Side-chain swaps in an antibody Fv directed at ClpS

The target is the ATP-dependent Clp protease adaptor ClpS from a Bacteroidota bacterium.

Target sequence: MNEESGKKELSRQEKGNDDRGWSLILHNDDHHTFDFVIGSLMEVLDHSAEQAEQCAFIAHTKGKCLVKKGHRDALLHQQGELARKGLVVSMKS

Starting Fv, with heavy (HC) and light (LC) chains each numbered sequentially: VH: EVQLQQSGAELVRAGSSVKMSCKASGYTITSYGMNWVKQRPGQGLEWIGYISLHKGEIKYNEKFKGKTTLTVDKSSSTAYMQLRSLTSEDSAVYFCARDRGYLPFLGMGYWGQGTTLTVSS VL: DIQMTQTTSSLSASLGDRVTISCRASQDIDGFLNWYQQKPDGTVSLLIYYASLLHSGVPSRFSGSGSGTDYSLTISNLEQEDIATYFCQQSRNYPWTFGGGTKLEIK

Computed backbone of the complex, before any changes:
Amino acid sequence: MNEESGKKELSRQEKGNDDRGWSLILHNDDHHTFDFVIGSLMEVLDHSAEQAEQCAFIAHTKGKCLVKKGHRDALLHQQGELARKGLVVSMKS
Amino acid sequence: EVQLQQSGAELVRAGSSVKMSCKASGYTITSYGMNWVKQRPGQGLEWIGYISLHKGEIKYNEKFKGKTTLTVDKSSSTAYMQLRSLTSEDSAVYFCARDRGYLPFLGMGYWGQGTTLTVSS
Amino acid sequence: DIQMTQTTSSLSASLGDRVTISCRASQDIDGFLNWYQQKPDGTVSLLIYYASLLHSGVPSRFSGSGSGTDYSLTISNLEQEDIATYFCQQSRNYPWTFGGGTKLEIK
């Protein structure tokens, strides 16, 4: 295996680790209603009403809430959708 | 002052049905969820389910689905629980309990005094 | 269903003592843990919601703590009126479930 093939193989392993175990974090903001946040989480993350309500409550009381775990690319798309709705979201590995 | 007044003790025959009431005062009954909880001696507390008109939903603990029916009469500010096909396993104290606030996961903040049900053969 | 365990079924303490009652969930419940008091006459009252928040009208000698799967209720400066059975209850996932209760007696 040459050096370039070795780099690609290691890159695939590192990408595999980067693609798993990511977390999407919702941050509190004082500009959106509880109902708007709940609706956004249900629409974008496919939360049940109960999950969305609890996440909104945690974000409100604790300043942030882990709202989903998963693969990097999937969470990036969902982060973008939530950000377009005006919510403050970040990703963490 | 929020108060929940439950109907009196019941002595009923196995195989029959019973309907107990929980009259609410001090708030608008349609604004908060109403839970029902069973307590048998030595068995602790079991959540039966809840009814919420403001959310338009009724949830049952699967163990009690088919056994129970939860309703609310807005005009009398009264919640009801019907238990059917009664057996000795249904002998217990039953509580109604209102959610503390609009969110159902922040505790059951207000409790009725309990209704004792005794099922005889 | 999430199972709630209170391993101590009864305990005795003296007036003025600090008492801690433990509760464990079978999975992470994210702080969605409530505490109830049942007096000997059967009346039930909410004490603590969301692990640590004091319900309206509850004396400040009651406090709650914990995270993840492990939670506790602390009663400082124990008083005669605190004779009761204490139940934890998770509200993370339906169905809501209770611990088996801890009966507190004054010796």
């Amino acid at each position: 295996m040459n050096e370039e093939s070795g780099k690609k193989e290691l890159s695939r392993q590192e990408k595999g680790n980067d693609d798993r175990g990511w977390s999407l974090i919702l941050h509190n903001d004082d500009h959106h209603t509880f109902d708007f946040v709940i609706g956004s989480l249900m629409e974008v993350l496919d939360h049940s009403a109960e999950q969305a309500e609890q996440c909104a409550f945690i974000a409100h009381t604790k300043g942030k809430c882990l709202v989903k775990k998963g693969h990097r690319d999937a969470l990036l798309h969902q982060q973008g959708e939530l950000a377009r709705k005006g919510l403050v979201v970040s990703m963490k590995s | 002052e929020v108060q929940l007044q439950q109907s009196g003790a019941e002595l009923v025959r196995a195989g029959s049905s019973v309907k107990m009431s929980c009259k609410a005062s001090g708030y608008t009954i349609t604004s908060y969820g109403m839970n029902w909880v069973k307590q048998r001696p030595g068995q602790g507390l079991e959540w039966i389910g809840y009814i919420s008109l403001h959310k338009g939903e009724i949830k049952y603990n699967e163990k009690f689905k088919g056994k129970t029916t939860l309703t609310v009469d807005k005009s009398s500010s009264t919640a009801y629980m019907q238990l059917r096909s009664l057996t000795s396993e249904d002998s217990a104290v039953y509580f109604c309990a209102r959610d503390r606030g609009y969110l159902p996961f922040l505790g059951m903040g207000y409790w009725g005094q309990g209704t004792t049900l005794t099922v005889s053969s | 269903d999430i199972q709630m365990t209170q391993t101590t079924s009864s305990l005795s303490a003296s007036l003025g003592d600090r008492v801690t009652i433990s509760c464990r969930a079978s999975q992470d419940i994210d702080g969605f843990l409530n505490w109830y008091q049942q007096k000997p006459d059967g009346t039930v009252s909410l004490l603590i919601y969301y692990a640590s928040l004091l319900h309206s009208g509850v004396p400040s000698r009651f406090s709650g703590s914990g995270s993840g799967t492990d939670y506790s209720l602390t009663i400082s400066n124990l008083e005669q009126e605190d004779i009761a059975t204490y139940f934890c209850q998770q509200s993370r996932n339906y169905p809501w479930t209770f611990g088996g209760g801890t009966k507190l007696e004054i010796k």

All structures and binding outcomes here are computed predictions, not measurements.

The first candidate is HC Lys55Arg/HC Leu103Val/LC Ser91Thr. In the starting design, the initial incumbent, Lys55 forms a salt bridge with target Glu53, Leu103 rests against target Glu53 and Phe57, and the Ser91 backbone hydrogen-bonds to target Gln54. The short version: likely much worse binding, by prediction. No reliable pose emerges. Valine and threonine both branch next to the backbone and may fit poorly, but no single swap can be blamed.

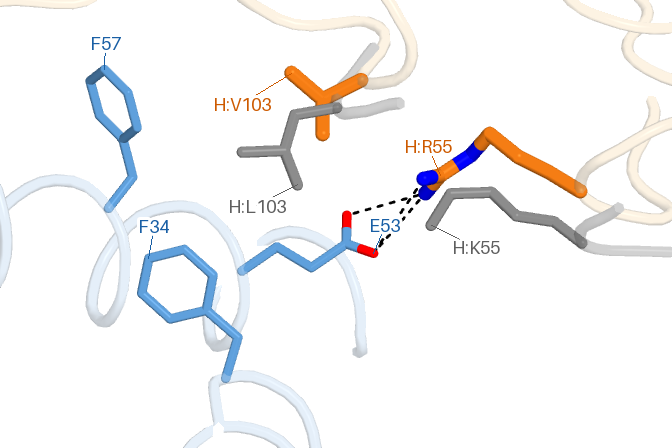
HC Lys55Arg/HC Leu103Val beside target Phe34, Glu53 and Phe57, with old side chains gray, new ones orange and target residues blue. Dashes in these pictures mark polar contacts in a single prediction; the description keeps to bonds found in a majority of the models.

HC Lys59Pro/HC Phe105Leu replaces a lysine paired with target Glu50 and a ring lying across target Glu53, Gln54 and Phe57. Predicted binding comes out far weaker than for the incumbent. The complex cannot be placed with confidence. Proline removes a charge and restricts the backbone, while leucine offers less flat surface, and either could be costly.

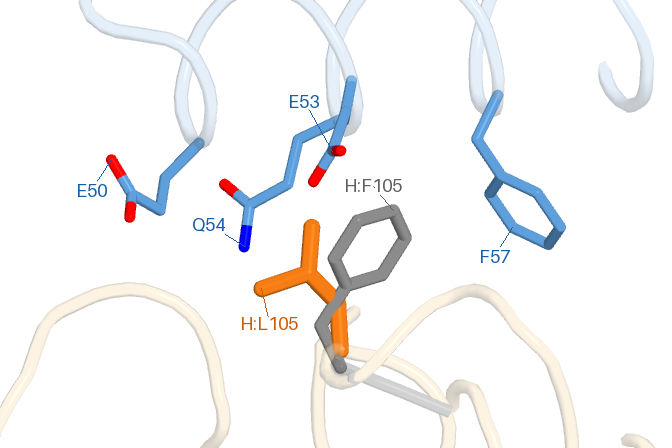
HC Phe105Leu overlaid on the earlier pose, with target Glu50, Glu53, Gln54 and Phe57.

Next comes HC Lys55Gln/LC Tyr50Asn/LC Tyr94His. Besides the bridge from Lys55, it alters the contacts of Tyr50 with target Phe57 and Lys62, and of Tyr94 with target Glu50. Under this variant, interaction is predicted to be strongly disfavoured. Its pose is uncertain, plausibly because a positive charge and considerable aromatic surface disappear together.

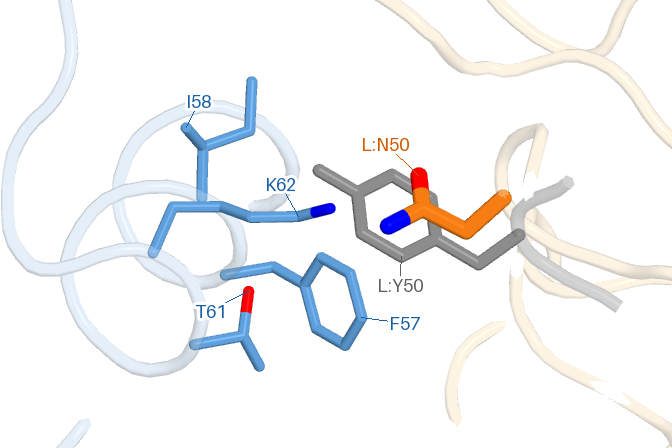
LC Tyr50Asn with target Phe57, Ile58, Thr61 and Lys62.

In HC His54Arg/HC Lys55Arg/HC Met108Ile, only Lys55 has a steady partner beforehand, target Glu53. The modelled interaction keeps about the strength of the incumbent, which stays. Arg55 preserves the salt bridge, while Arg54 and Ile108 make no lasting contact, so the interface chemistry seems little changed.

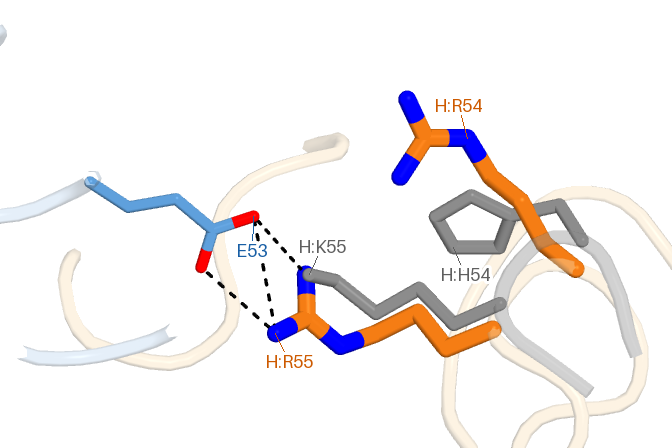
HC His54Arg/HC Lys55Arg with target Glu53.

HC Leu106Phe/LC Tyr50His changes residues that both touch target Phe57, with Tyr50 also reaching target Lys62. In short, the prediction is much worse binding. No dependable pose is found. A bulkier residue on one side of Phe57 and a smaller, more polar ring on another may spoil the fit around it.

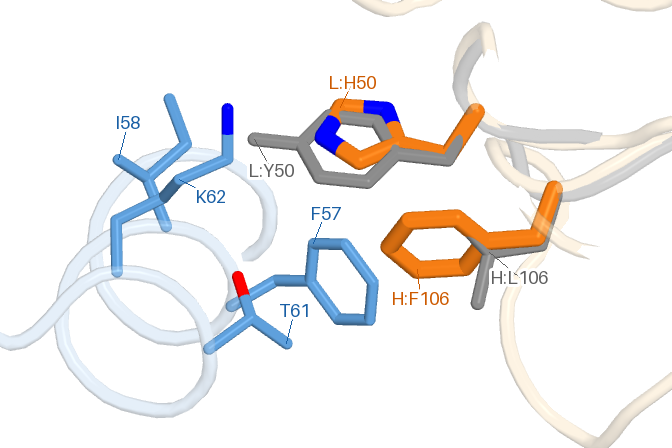
HC Leu106Phe/LC Tyr50His overlaid on the earlier pose, with target Phe57, Ile58, Thr61 and Lys62.

HC Lys55Ile/LC Tyr94Phe acts on neighbours of target Glu53 and Glu50, respectively. With these swaps, computed binding comes out far below the incumbent's. The binding geometry is unresolved. Both swaps remove a polar group near a carboxylate, which may leave the target's acids poorly compensated for the water they shed.

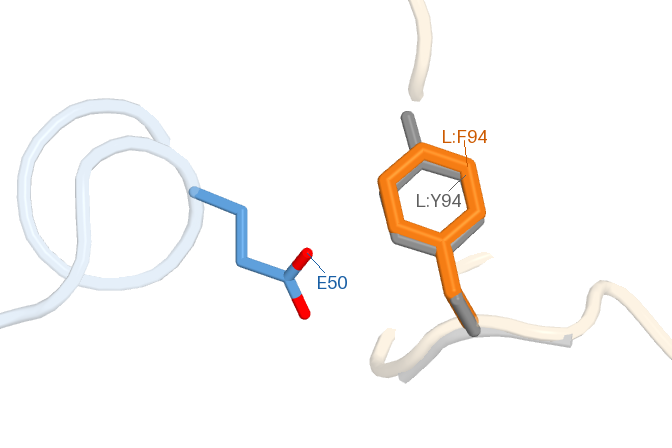
LC Tyr94Phe with target Glu50.

HC Lys55Arg/LC Gly31Asp/LC Ser91Gly revisits the bridge to target Glu53 and the backbone bond to target Gln54, and changes a glycine with no steady contact. Interaction is predicted to be favoured, and this candidate becomes the incumbent. Both existing bonds persist, and Asp31 gains a salt bridge with target Lys62. Elsewhere, LC Asp30 now meets target Ile58 and LC Tyr50 hydrogen-bonds to target Thr61. The added charge pair is a plausible contributor, though the swaps share the credit.

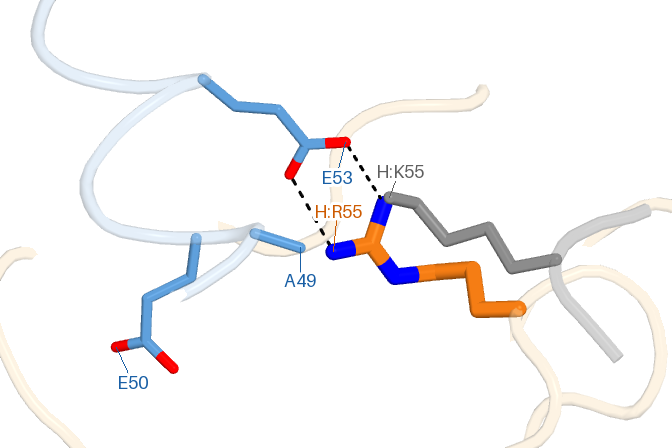
HC Lys55Arg with target Ala49, Glu50 and Glu53.

LC Trp96Arg replaces a large ring that has no consistent contact with the target. The predicted interaction gains strength over the incumbent, and the swap is carried forward. Arg96 forms a salt bridge with target Glu50, which also acquires a hydrogen bond from LC Tyr94 and contact with HC Phe105. This lone swap probably works by giving the carboxylate a countercharge and settling its neighbours around it.

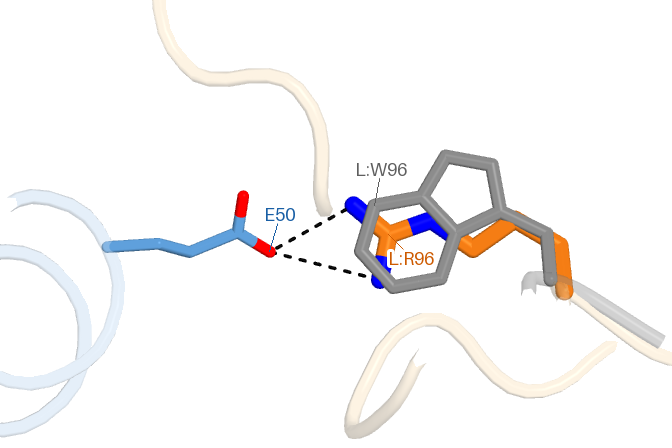
LC Trp96Arg with target Glu50.

The next candidate is HC Arg55Gly/HC Tyr102Leu/HC Phe105Trp. Arg55 pairs with target Glu53, Tyr102 only grazes it, and Phe105 spans target Glu50, Glu53, Gln54 and Phe57. The short forecast: likely much worse binding. There is no trustworthy pose. Glycine cannot make the salt bridge and tryptophan may crowd a central site, but their effects cannot be separated.

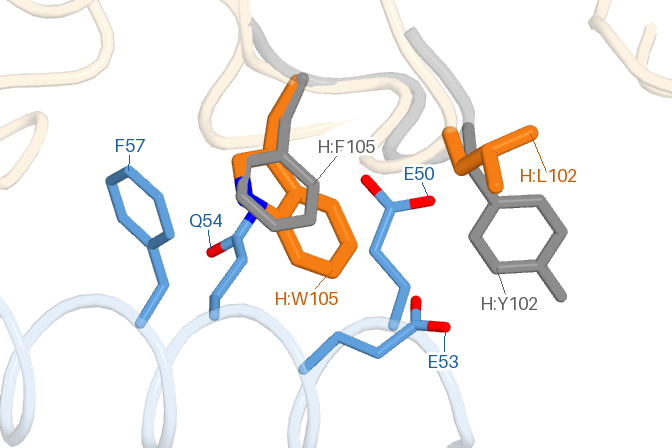
HC Tyr102Leu/HC Phe105Trp overlaid on the earlier pose, with target Glu50, Glu53, Gln54 and Phe57.

HC Arg55Lys restores the original partner of target Glu53 and changes nothing else. With it, predicted binding comes out weaker than for the incumbent. Lysine still makes the bridge, so the contacts alone do not explain the loss. Arginine's broad guanidinium group may engage the carboxylate better in this setting, although it brought no evident gain alongside HC His54Arg/HC Met108Ile.

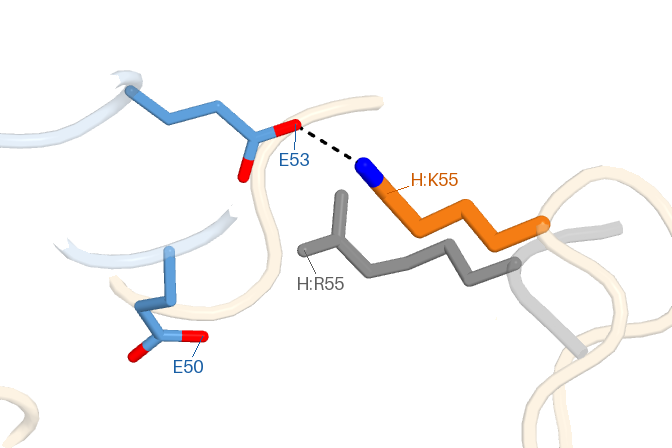
HC Arg55Lys with target Glu50 and Glu53.

HC Leu103Pro alters a residue now nestled against target Phe34, Glu53 and Phe57. Under this variant, interaction is expected to be disfavoured. Proline keeps the aromatic neighbours but loses Glu53. Its shorter reach, or the constraint it puts on the loop, probably accounts for the decline.

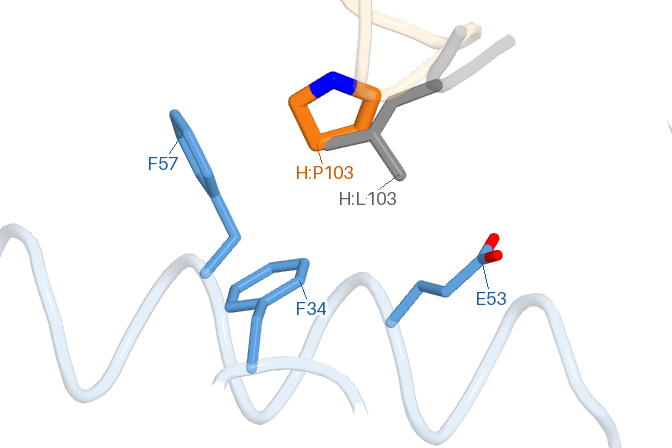
HC Leu103Pro with target Phe34, Glu53 and Phe57.

LC Phe32Tyr/LC Arg96Trp changes the ring lying against target Gln54, Phe57 and Ile58, along with the arginine paired to target Glu50. The computed interaction loses much of its strength against the incumbent. No pose is convincing. The reversion gives up a known gain, and since earlier designs with Trp96 were placed confidently enough to show contacts, the added hydroxyl may also be unwelcome.

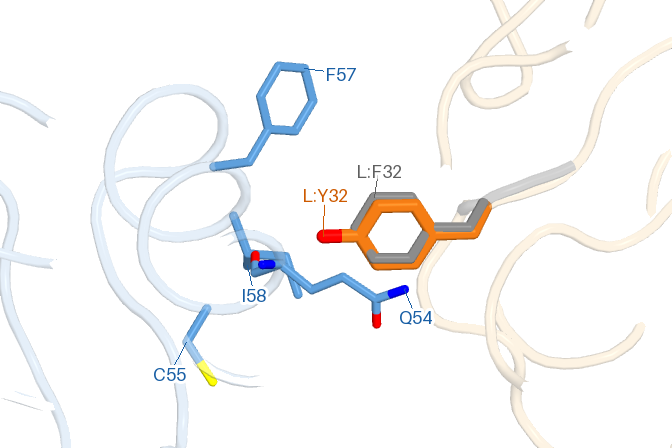
LC Phe32Tyr overlaid on the earlier pose, with target Gln54, Cys55, Phe57 and Ile58.

HC Leu103His/HC Leu106Ile replaces leucines that both touch target Phe57, with Leu103 also meeting target Phe34 and Glu53. Briefly, the prediction is worse binding. These contacts survive, and His103 even adds a hydrogen bond to Glu53. However, HC Phe105 loses target Glu50, LC Asp30 loses target Ile58, and LC Tyr50 no longer lies snugly against target Thr61. A local bond apparently fails to repay a looser fit elsewhere.

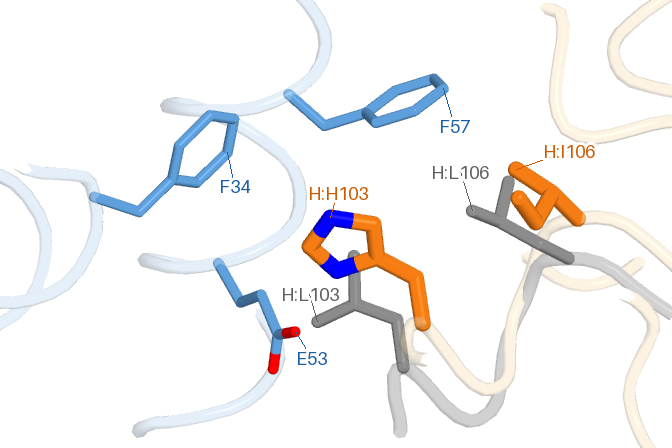
HC Leu103His/HC Leu106Ile with target Phe34, Glu53 and Phe57.

LC Asp31Asn/LC Phe32Met acts on the bridge to target Lys62 and the ring against target Gln54, Phe57 and Ile58. Modelled binding comes out far weaker than for the incumbent. The Fv adopts a different pose, in which neither new residue holds a steady contact. Losing a charge and a rigid ring together presumably unmoors this loop.

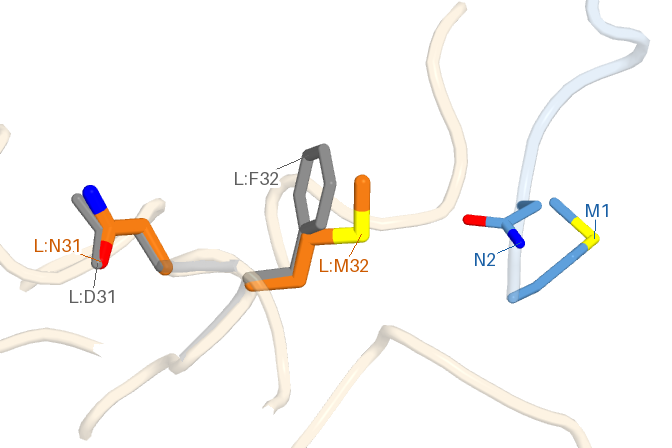
LC Asp31Asn/LC Phe32Met with the earlier binder superposed, beside target Met1 and Asn2.

In HC Leu106His/LC Tyr94Phe, the old leucine touches target Phe57, and the old tyrosine both leans on and hydrogen-bonds to target Glu50. Interaction is predicted to be heavily disfavoured. Each new residue still touches its partner, but the hydrogen bond is gone, and HC Leu103 and HC Phe105 both lose Phe57. The missing hydroxyl and a polar ring within the hydrophobic cluster could each contribute.

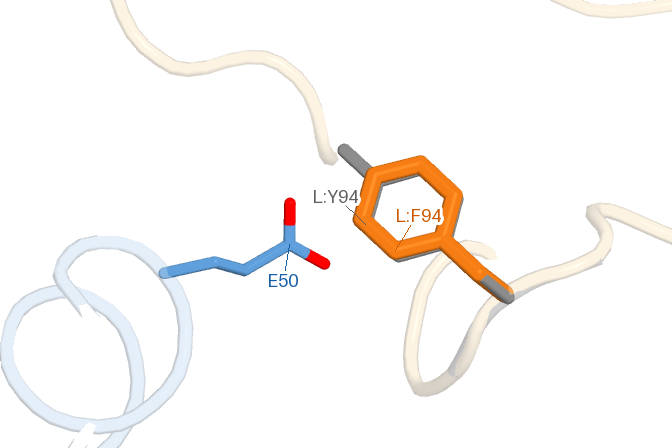
LC Tyr94Phe with the earlier binder superposed, beside target Glu50.

LC Asp30Leu/LC Arg92His replaces an aspartate lying against target Ile58 and an arginine that hydrogen-bonds to target Gln54 through backbone and side chain. The predicted interaction gains strength, making this candidate the incumbent. Leu30 keeps the Ile58 contact and His92 keeps the bonds to Gln54, although the backbone bond from LC Gly91 is lost. Leucine is a more natural neighbour for isoleucine than a carboxylate is, which may explain the gain, but neither swap is tested alone.

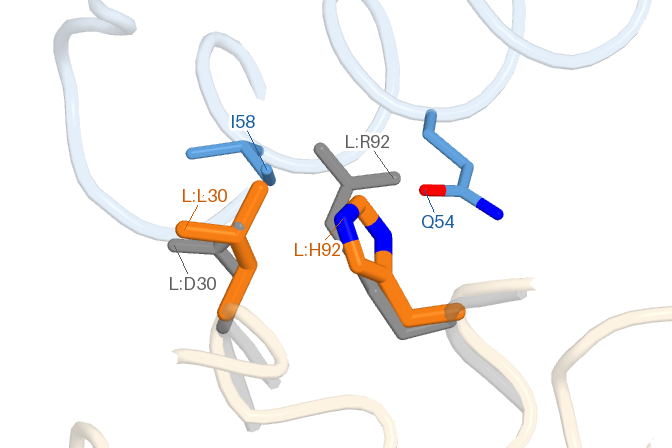
LC Asp30Leu/LC Arg92His with target Gln54 and Ile58.

LC Phe32Thr changes only the ring that covers target Gln54, Phe57 and Ile58. The short version: likely much worse binding, by prediction. The pose changes, leaving Thr32 just brushing target Leu66. A small polar side chain probably cannot supply the surface that holds the Fv in place.

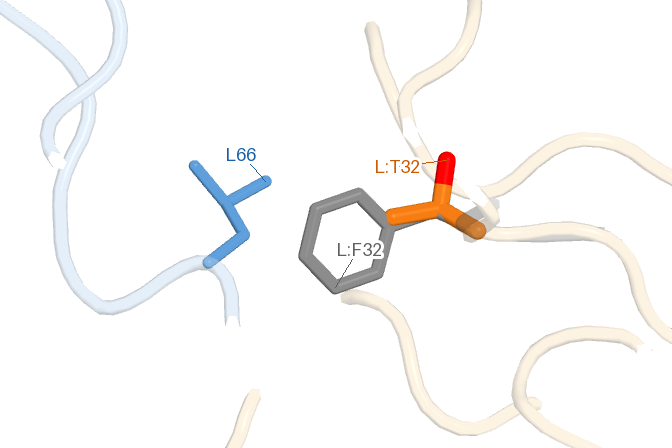
LC Phe32Thr with the earlier binder superposed, beside target Leu66.

The best design overall carries HC Lys55Arg and LC Asp30Leu/Gly31Asp/Ser91Gly/Arg92His/Trp96Arg. It is predicted to bind far better than the starting Fv, with a confidently modelled interface.

Final sequence: VH: EVQLQQSGAELVRAGSSVKMSCKASGYTITSYGMNWVKQRPGQGLEWIGYISLHRGEIKYNEKFKGKTTLTVDKSSSTAYMQLRSLTSEDSAVYFCARDRGYLPFLGMGYWGQGTTLTVSS VL: DIQMTQTTSSLSASLGDRVTISCRASQDILDFLNWYQQKPDGTVSLLIYYASLLHSGVPSRFSGSGSGTDYSLTISNLEQEDIATYFCQQGHNYPRTFGGGTKLEIK

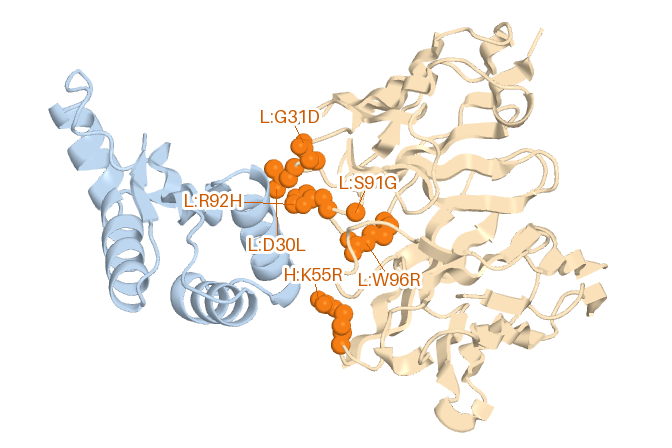
The final complex, with the target pale blue, the binder pale orange and side chains that differ from the start as orange spheres.

The predictions favour a binder that follows the target's helical surface from Glu50 to Lys62, with complementary charges at both ends. Target Glu50 is best served by LC Arg96 and the hydroxyl of LC Tyr94, target Glu53 by HC Arg55, and target Lys62 by LC Asp31. Of these, the two arginines have the support of single swaps. Between the charges, LC His92 hydrogen-bonds to target Gln54 and LC Tyr50 to target Thr61.

The middle calls for closely fitted hydrophobic side chains. LC Phe32, LC Tyr50, HC Phe105 and HC Leu106 surround target Phe57, with HC Leu103 alongside at target Glu53 and LC Leu30 against target Ile58. The predictions argue most directly against a small polar residue at LC 32 and proline at HC 103. Candidates that remove the charge at HC 55, drop the hydroxyl at LC 94 or reshape the residues around Phe57 also fare worse, though always with other swaps present. What they favour is keeping this core intact while matching charge and polarity around its edge.